How can one small protein cover a surface where acids, bases and hydrophobic side chains lie side by side? Burying the hydrophobic ones is favorable, but each charge stripped of its water needs a new polar partner. That was the problem for a nanobody designed against a largely helical site on an HNH domain-containing protein from a marine sediment metagenome.

The target sequence was: MKIKIDPLDKLVAKYIKLRDKWCQRCSGTSGLQTAHFHSRRKRSVRYDEDNLCLLCFGCHSYLDGNPLEKVEFFKQRLGDRFDFLVARANRPAKPDKSAIALYLKERIKEME

The starting nanobody was: EVQLVESGGGLVQAGGSLRLSCVASGITSFQGWNAWYRQPPGNERDWVATIYNDVTHSADSVKGRFTVSRDNAKNTLYLQMNSLEPEDTATYYCWDFASHIWGQGTLVTVSS

This is the structural model for those sequences.
């Protein structure tokens, strides 16, 4: 089953690009993509800013192909927040898209 | 079952202060990501302030006047509201990001 990209996916991707600015693994500025630790199928963390970071195509592909290194990369980035992210991902909660959008829009406005 | 209960609202004169509280009960995962939203009479709900792992962000309209804080030992989220203006009149809602659960709201009325 394919996961459709929705407007909130685009909004959070814009926020992540403003937050991270360059590849979070190699510091490169070309071919930047929004990478997910837990896939979009994990609805509770789909729009979660700790679940996402900016990676160039090369680093994104590398980490997707090397799961243990991907875990370690996100552990290092998030510190104590990593365990909280895992706990949120394992909780069956329907995201409140309107609440998340209100927060992200204000944060984006602040950062632009 | 997670429940959030706000308190501390009331009638206050412009320039005054109030402190709102939100107590979480039941099976809760207050994982350090909590927020205040408000809904002015006849208007859409707006984001007010967020706290995540002791980092706080506030909407421009309340920046410098409102302070969000949390006491994890008491499962309580706070909103200190200073220099209140009539435009701050709204029902204030506590929100937990992990569970996507709202409180019932507490009404704040600021008279001129």
């Amino acid at each position: 089953m394919k996961i459709k990209i929705d407007p909130l996916d685009k909004l959070v991707a814009k926020y992540i690009k403003l937050r991270d600015k360059w590849c979070q693994r190699c510091s490169g500025t070309s071919g930047l993509q929004t990478a997910h630790f837990h896939s979009r199928r994990k609805r509770s963390v789909r729009y979660d800013e700790d679940n996402l970071c900016l990676l160039c195509f090369g680093c994104h592909s590398y980490l997707d192909g090397n799961p243990l290194e991907k875990v370690e990369f996100f552990k290092q980035r998030l510190g104590d927040r990593f365990d909280f992210l895992v706990a949120r991902a394992n909780r069956p909660a329907k995201p409140d898209k309107s609440a998340i959008a209100l927060y992200l829009k204000e944060r984006i406005k602040e950062m632009e | 079952e997670v429940q959030l209960v706000e308190s501390g609202g009331g009638l206050v004169q412009a320039g005054g202060s109030l402190r709102l509280s939100c107590v979480a009960s039941g099976i809760t995962s207050f994982q350090g990501w909590n927020a205040w939203y408000r809904q002015p009479p006849g208007n859409e709900r707006d984001w007010v302030a967020t706290i995540y792992n002791d980092v706080t962000h506030s909407a421009d309209s309340v920046k410098g006047r409102f302070t969000v804080s949390r006491d994890n030992a008491k499962n309580t989220l706070y909103l200190q509201m200073n220099s209140l203006e009539p435009e701050d009149t709204a029902t204030y809602y506590c929100w937990d990001f992990a569970s996507h659960i709202w409180g019932q709201g507490t009404l704040v009325t600021v008279s001129s």

Every structure and outcome here was computed, and none was tested in the laboratory. Residues are numbered sequentially along each chain, without an antibody numbering scheme.

At the start, the binder's CDR1 and CDR2 loops met the target's acidic stretch D48, E49 and D50, along with R81, F84 and R88. Its framework lay against the target helix running from A99 to E110, and CDR3 reached the loop just before that helix. Each candidate added mutations to the parent, meaning the best design up to that point.

The first candidate, Y52N+A59D, had weaker predicted binding than the start. In CDR2, Y52 had hydrogen-bonded to target D50 and R88 and rested against D50 and R81, whereas asparagine kept only the bond to D50. The binder's new D59 also put a negative charge near target E106. Either the lost contacts or the repulsion could have been responsible.

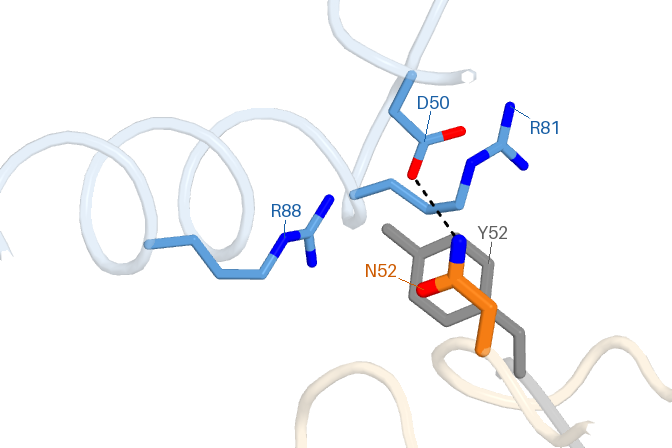
Y52N beside target D50, R81 and R88, with the old side chain in gray, the new one in orange and target residues in blue. These views use one predicted model apiece and draw its polar contacts as dashes; the text goes by what most predictions agree on, which may be fewer bonds.

With A98S+H100N, predicted binding was stronger. In CDR3, position 98 shifted its contact from target R88 to R91. H100 had lain against target K94 and P95 and bonded to the backbone of D96, while N100 bonded to the backbone of K94 and leaned on D96. Elsewhere, binder W33 left target E49 for I100 and Y103. Neither mutation could be credited alone, and both were carried into the new parent.

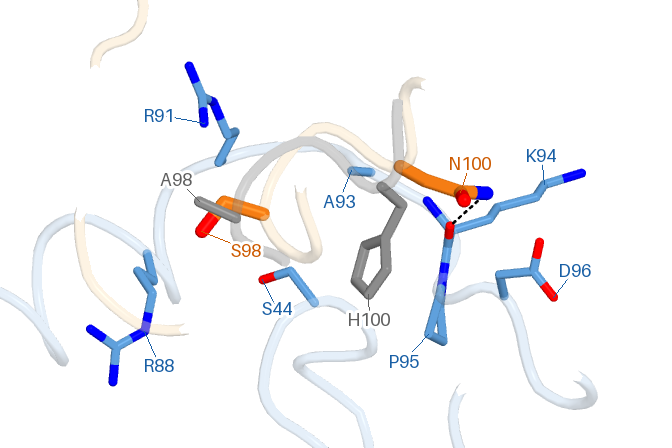
A98S+H100N with target R88, R91 and the loop from A93 to D96.

W33V made predicted binding much weaker. The CDR1 tryptophan had spanned target I100 and Y103, but valine reached only Y103, and binder W47 lost its contact with target L102. Since valine is also hydrophobic, the likely lesson was that this patch needed the breadth of the indole ring.

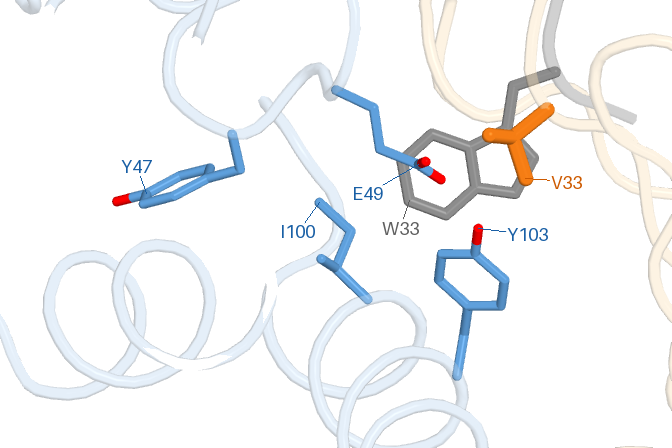
W33V with target Y47, E49, I100 and Y103.

Next came T28E+H57W, which was predicted to bind more weakly. Binder T28 had hydrogen-bonded to target R91, and glutamate found no lasting partner despite carrying the charge opposite to arginine. At position 57, tryptophan kept the contact with target R107 and added Y103. Extra aromatic contact thus did not guarantee a gain, although the pair left open which mutation did the harm.

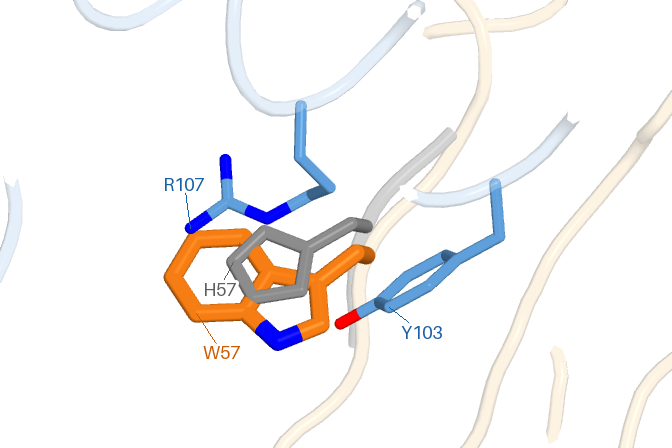
H57W beside target Y103 and R107.

H57Y alone left predicted binding about the same. Tyrosine touched target Y103 as well as R107, binder R45 gained a salt bridge to target D96, and binder S98 gained a hydrogen bond to target R91. These additions brought no clear benefit, so the parent kept its histidine.

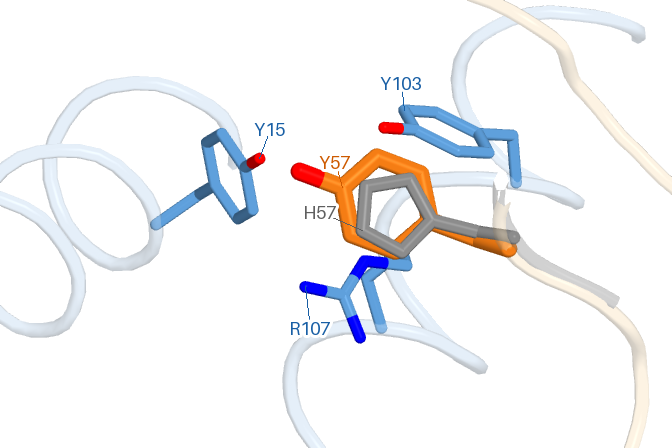
H57Y with target Y15, Y103 and R107.

For Y52R+H57Y, predicted binding was again essentially unchanged. Arginine replaced the hydrogen bonds of Y52 with salt bridges to target D48, E49 and D50, but it also came close to the positive charge of target R88. Y57 stayed against target R107. Attraction to the acids may have been offset by repulsion and by the cost of removing water from charged groups.

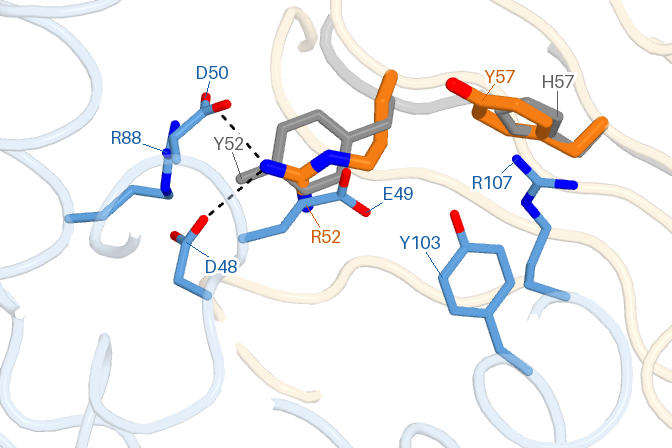
Y52R+H57Y with target D48, E49, D50, R88, Y103 and R107.

Predicted binding weakened with T28V+S98R. Valine resembles threonine in shape but has no hydroxyl, and the hydrogen bond from binder position 28 to target R91 disappeared. R98 lay along target R88 and R91, bringing its own positive charge near that of R91. Both mutations plausibly made the binder a poorer partner for that arginine.

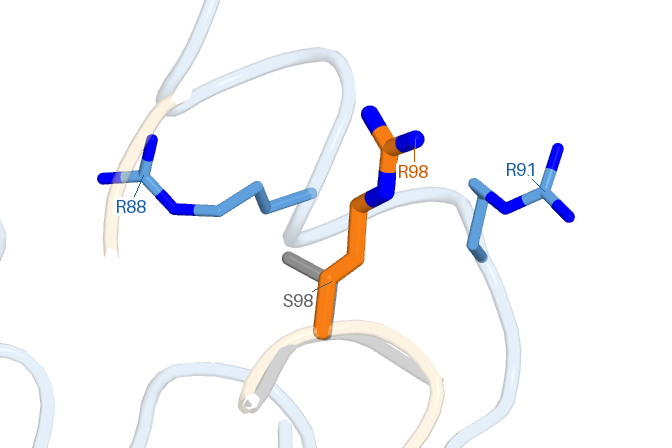
S98R beside target R88 and R91.

T50W+Y52L gave far weaker predicted binding. In the parent, T50 sat against target Y103 and Y52 engaged the acidic stretch. The candidate could not be placed reliably on the target, so it offered no new contacts to interpret. Crowding by the bulky tryptophan was one possible cause.

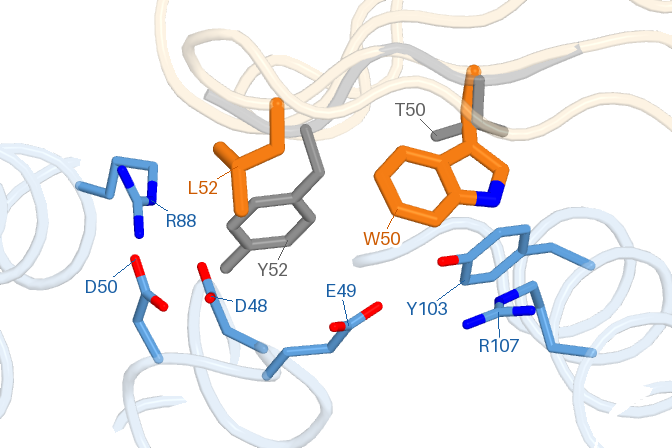
T50W+Y52L laid onto the parent's pose, with target D48, E49, D50, R88, Y103 and R107.

The candidate Y52S+D96S was also predicted to bind much more weakly. Serine at 52 gave up the tyrosine's contacts with target D48, E49 and D50. The binder's own D96 had no persistent target contact in this parent, and neither did its replacement. It might have helped shape CDR3, but the contacts did not establish why the loss was so large.

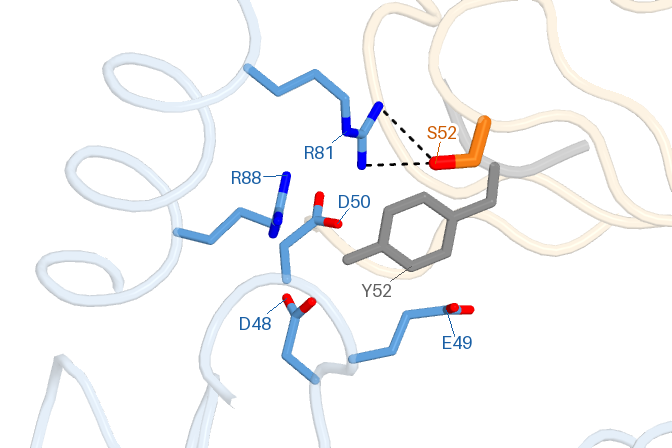
Y52S with target D48, E49, D50, R81 and R88.

Y52A+S58N weakened predicted binding. Alanine did not reach the target's acidic stretch, and binder position 58 made no stable contact before or after. Binder S98 gained a hydrogen bond to target R91. The missing tyrosine was the most visible difference, but with a second mutation present it could not be assigned the blame.

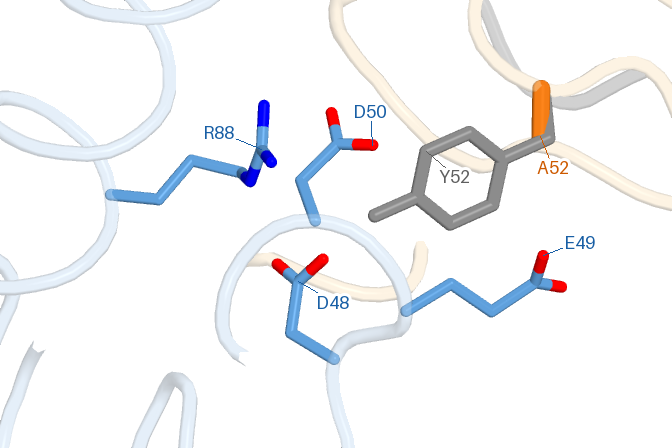
Y52A with target D48, E49, D50 and R88.

With N53S+S98L, the prediction was for weaker binding. Serine at 53 still touched target R81 but lost the asparagine's hydrogen bond to D50. Leucine at 98 lay against target R88 and R91, where its side chain could offer their charged ends no polar partner. Either change might have been costly, and binder F97 also lost contact with target D48.

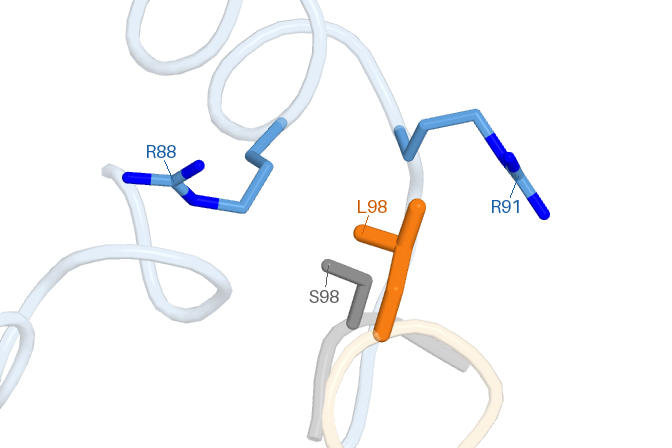
S98L beside target R88 and R91.

F97Q strengthened predicted binding. This CDR3 phenylalanine had rested against target I100 and the charged D48. Glutamine instead formed a hydrogen bond to the backbone of target S44, while binder W33 and Y52 settled against D48. An amide probably suited these partly polar surroundings better than a nonpolar ring did. As a single mutation, F97Q earned the credit itself, and it joined A98S+H100N in the parent.

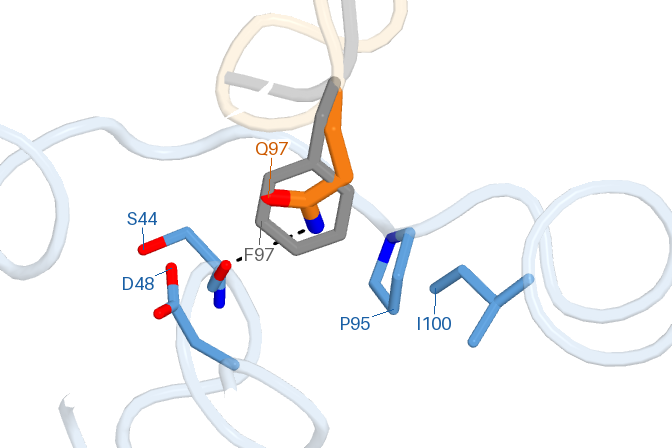
F97Q with target S44, D48, P95 and I100.

Against this parent, Q31E+Y52R had weaker predicted binding. E31 touched target F84 just as glutamine had. R52 again formed salt bridges to target D48, E49 and D50, but the tyrosine it replaced had now been hydrogen-bonding to target R88 as well. Trading that bond for a neighboring like charge may explain why an arginine candidate fared worse here than before.

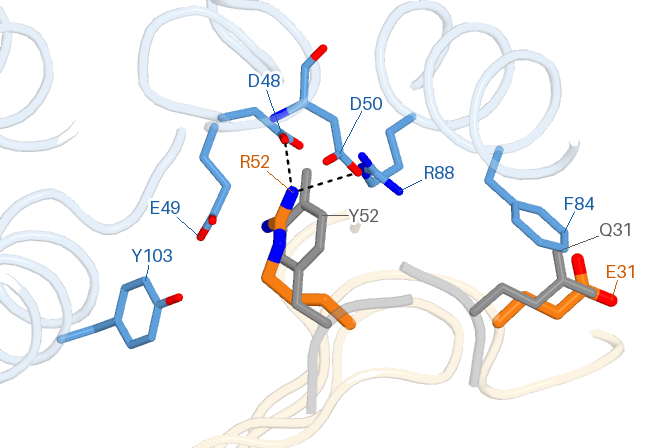
Q31E+Y52R with target D48, E49, D50, F84 and R88.

Y52G made little difference to predicted binding. All the tyrosine's contacts vanished, but binder W33 moved away from target I100 and Y103, hydrogen-bonded to D48 and lay against E49 and D50. This rearrangement may have compensated. The parent kept Y52, yet the result warned that a well-connected residue need not be indispensable.

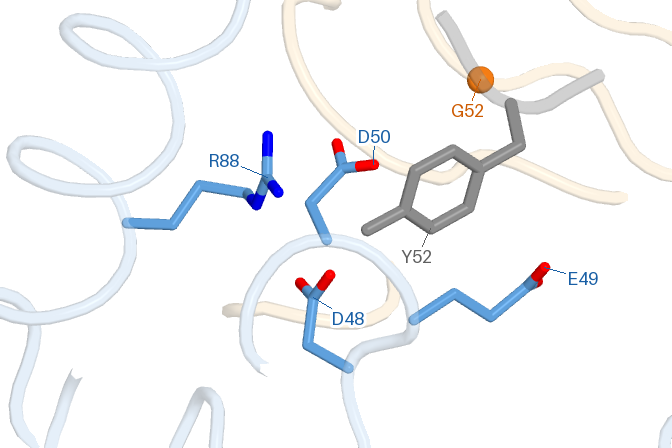
Y52G with target D48, E49, D50 and R88.

Predicted binding was far weaker for T50A+S98D. Alanine still touched target Y103. D98 lay against target R88 and R91, bonding to R91 through its backbone in place of the serine's hydrogen bond, while binder W33 and Y52 lost their packing against target D48. These modest changes did not readily explain so large a drop, especially with an acid placed beside arginines.

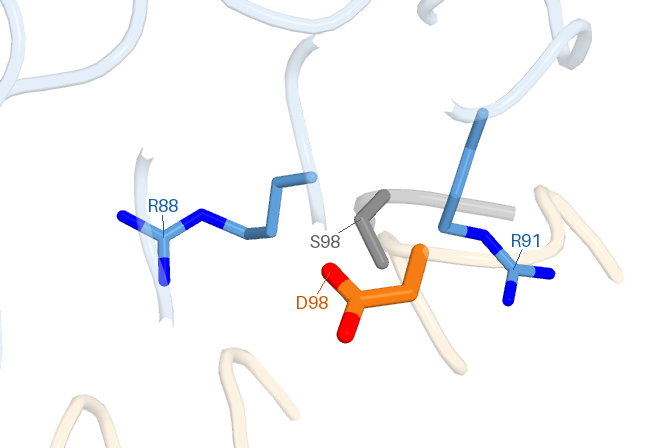
S98D beside target R88 and R91.

Tried alone, Q31E left predicted binding level with the parent and was not kept. Both side chains rested on target F84, a contact apparently indifferent to the added charge. This pointed to Y52R as the likelier source of the loss in Q31E+Y52R.

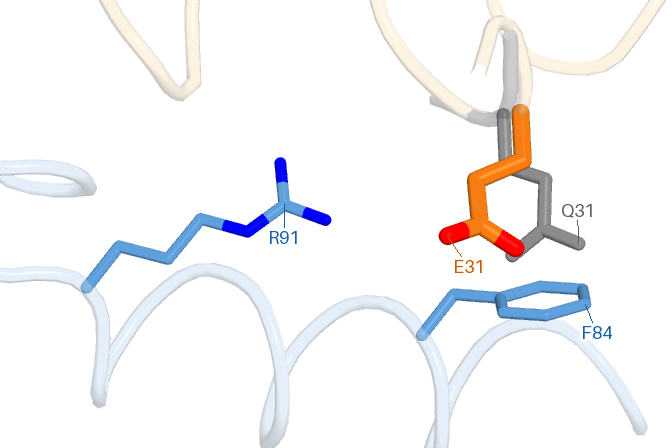
Q31E with target F84 and R91.

T50W by itself sharply weakened predicted binding. Where threonine had fitted against target Y103, tryptophan again left the complex without a trustworthy arrangement, most likely for lack of room. This mutation could therefore have accounted for the result of T50W+Y52L without any help from the leucine.

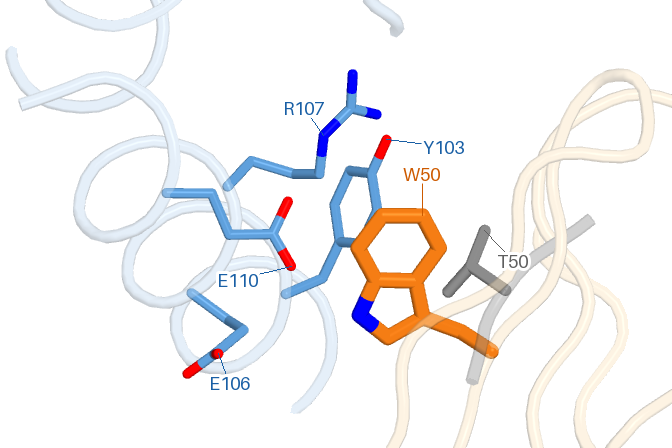
T50W with target Y103, E106, R107 and E110.

Y52H+N100T led to weaker predicted binding. Histidine hydrogen-bonded to target D48 and D50 but not to R88, and binder W33 lost contact with target Y103. T100 only grazed target K94, giving up the asparagine's bond to that backbone and its contact with target D96. A looser hold on the target loop was a plausible cause, though it was not isolated.

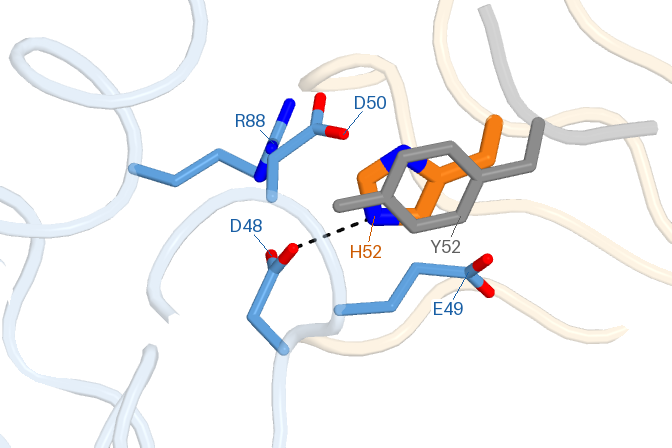
Y52H with target D48, E49, D50 and R88.

G32S+H57Y produced stronger predicted binding, and both mutations were kept. Glycine had scarcely reached target R88, whereas serine hydrogen-bonded to it and took over the contact with target F84 from binder Q31. Binder Y52 and N53 also made new contacts with R88, and Y57 traded the histidine's hydrogen bond to target R107 for packing across Y103 and R107. Since H57Y had been neutral in an earlier parent, G32S was the likelier contributor, but it was never tried alone.

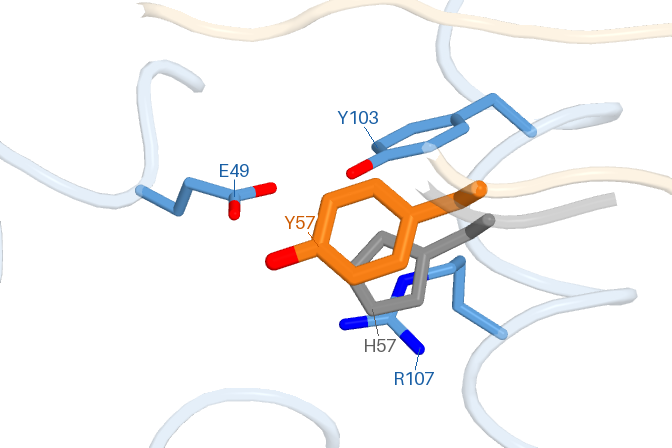
H57Y with target E49, Y103 and R107.

That candidate was the best overall. It carried G32S+H57Y+F97Q+A98S+H100N, its interface was modelled with confidence, and its predicted binding was far stronger than that of the start.

Its sequence was: EVQLVESGGGLVQAGGSLRLSCVASGITSFQSWNAWYRQPPGNERDWVATIYNDVTYSADSVKGRFTVSRDNAKNTLYLQMNSLEPEDTATYYCWDQSSNIWGQGTLVTVSS

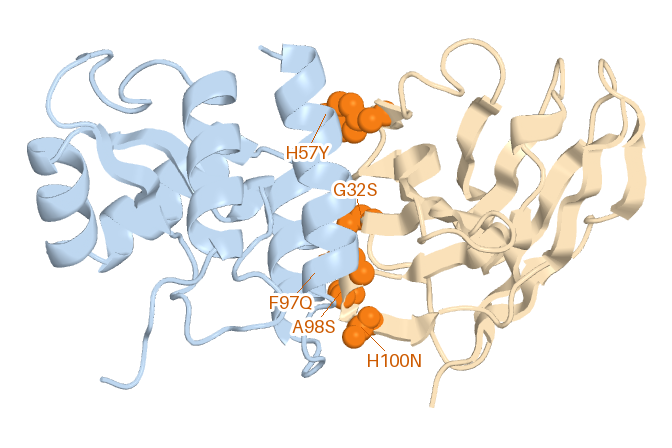
The final complex, with the target in pale blue, the binder in pale orange and the side chains that differ from the start as orange spheres.

Taken together, the predictions favored a binder that laid aromatic side chains over the target's A99, I100, L102 and Y103. Binder W33, Y37, W47, Y57, W95 and W102 did this work, although among them only W33 was shown to need its size. Beside target Y103, the favored residue at binder position 50 was the compact threonine.

Around that patch, the predictions favored neutral polar side chains. The amides of binder Q97 and N100 bonded to the target backbone at S44 and K94, while the small S32 and S98 fitted against target R88 and, for S98, R91. Binder Y52 and N53 linked the target's acidic stretch to R88, though glycine was tolerated at 52. Salt bridges joined binder K63 to target E110 and binder D96 to target R91.

The clearest things to avoid were shrinking W33 to valine and enlarging T50 to tryptophan, and phenylalanine served less well than glutamine at 97. With less certainty, since they came from paired mutations, the predictions also argued against losing the hydroxyl at 28 and against bulky or charged residues at 98. No candidate that introduced a charged side chain improved predicted binding, so where this target mixed acids with bases, uncharged hydrogen-bonding groups were the favored choice.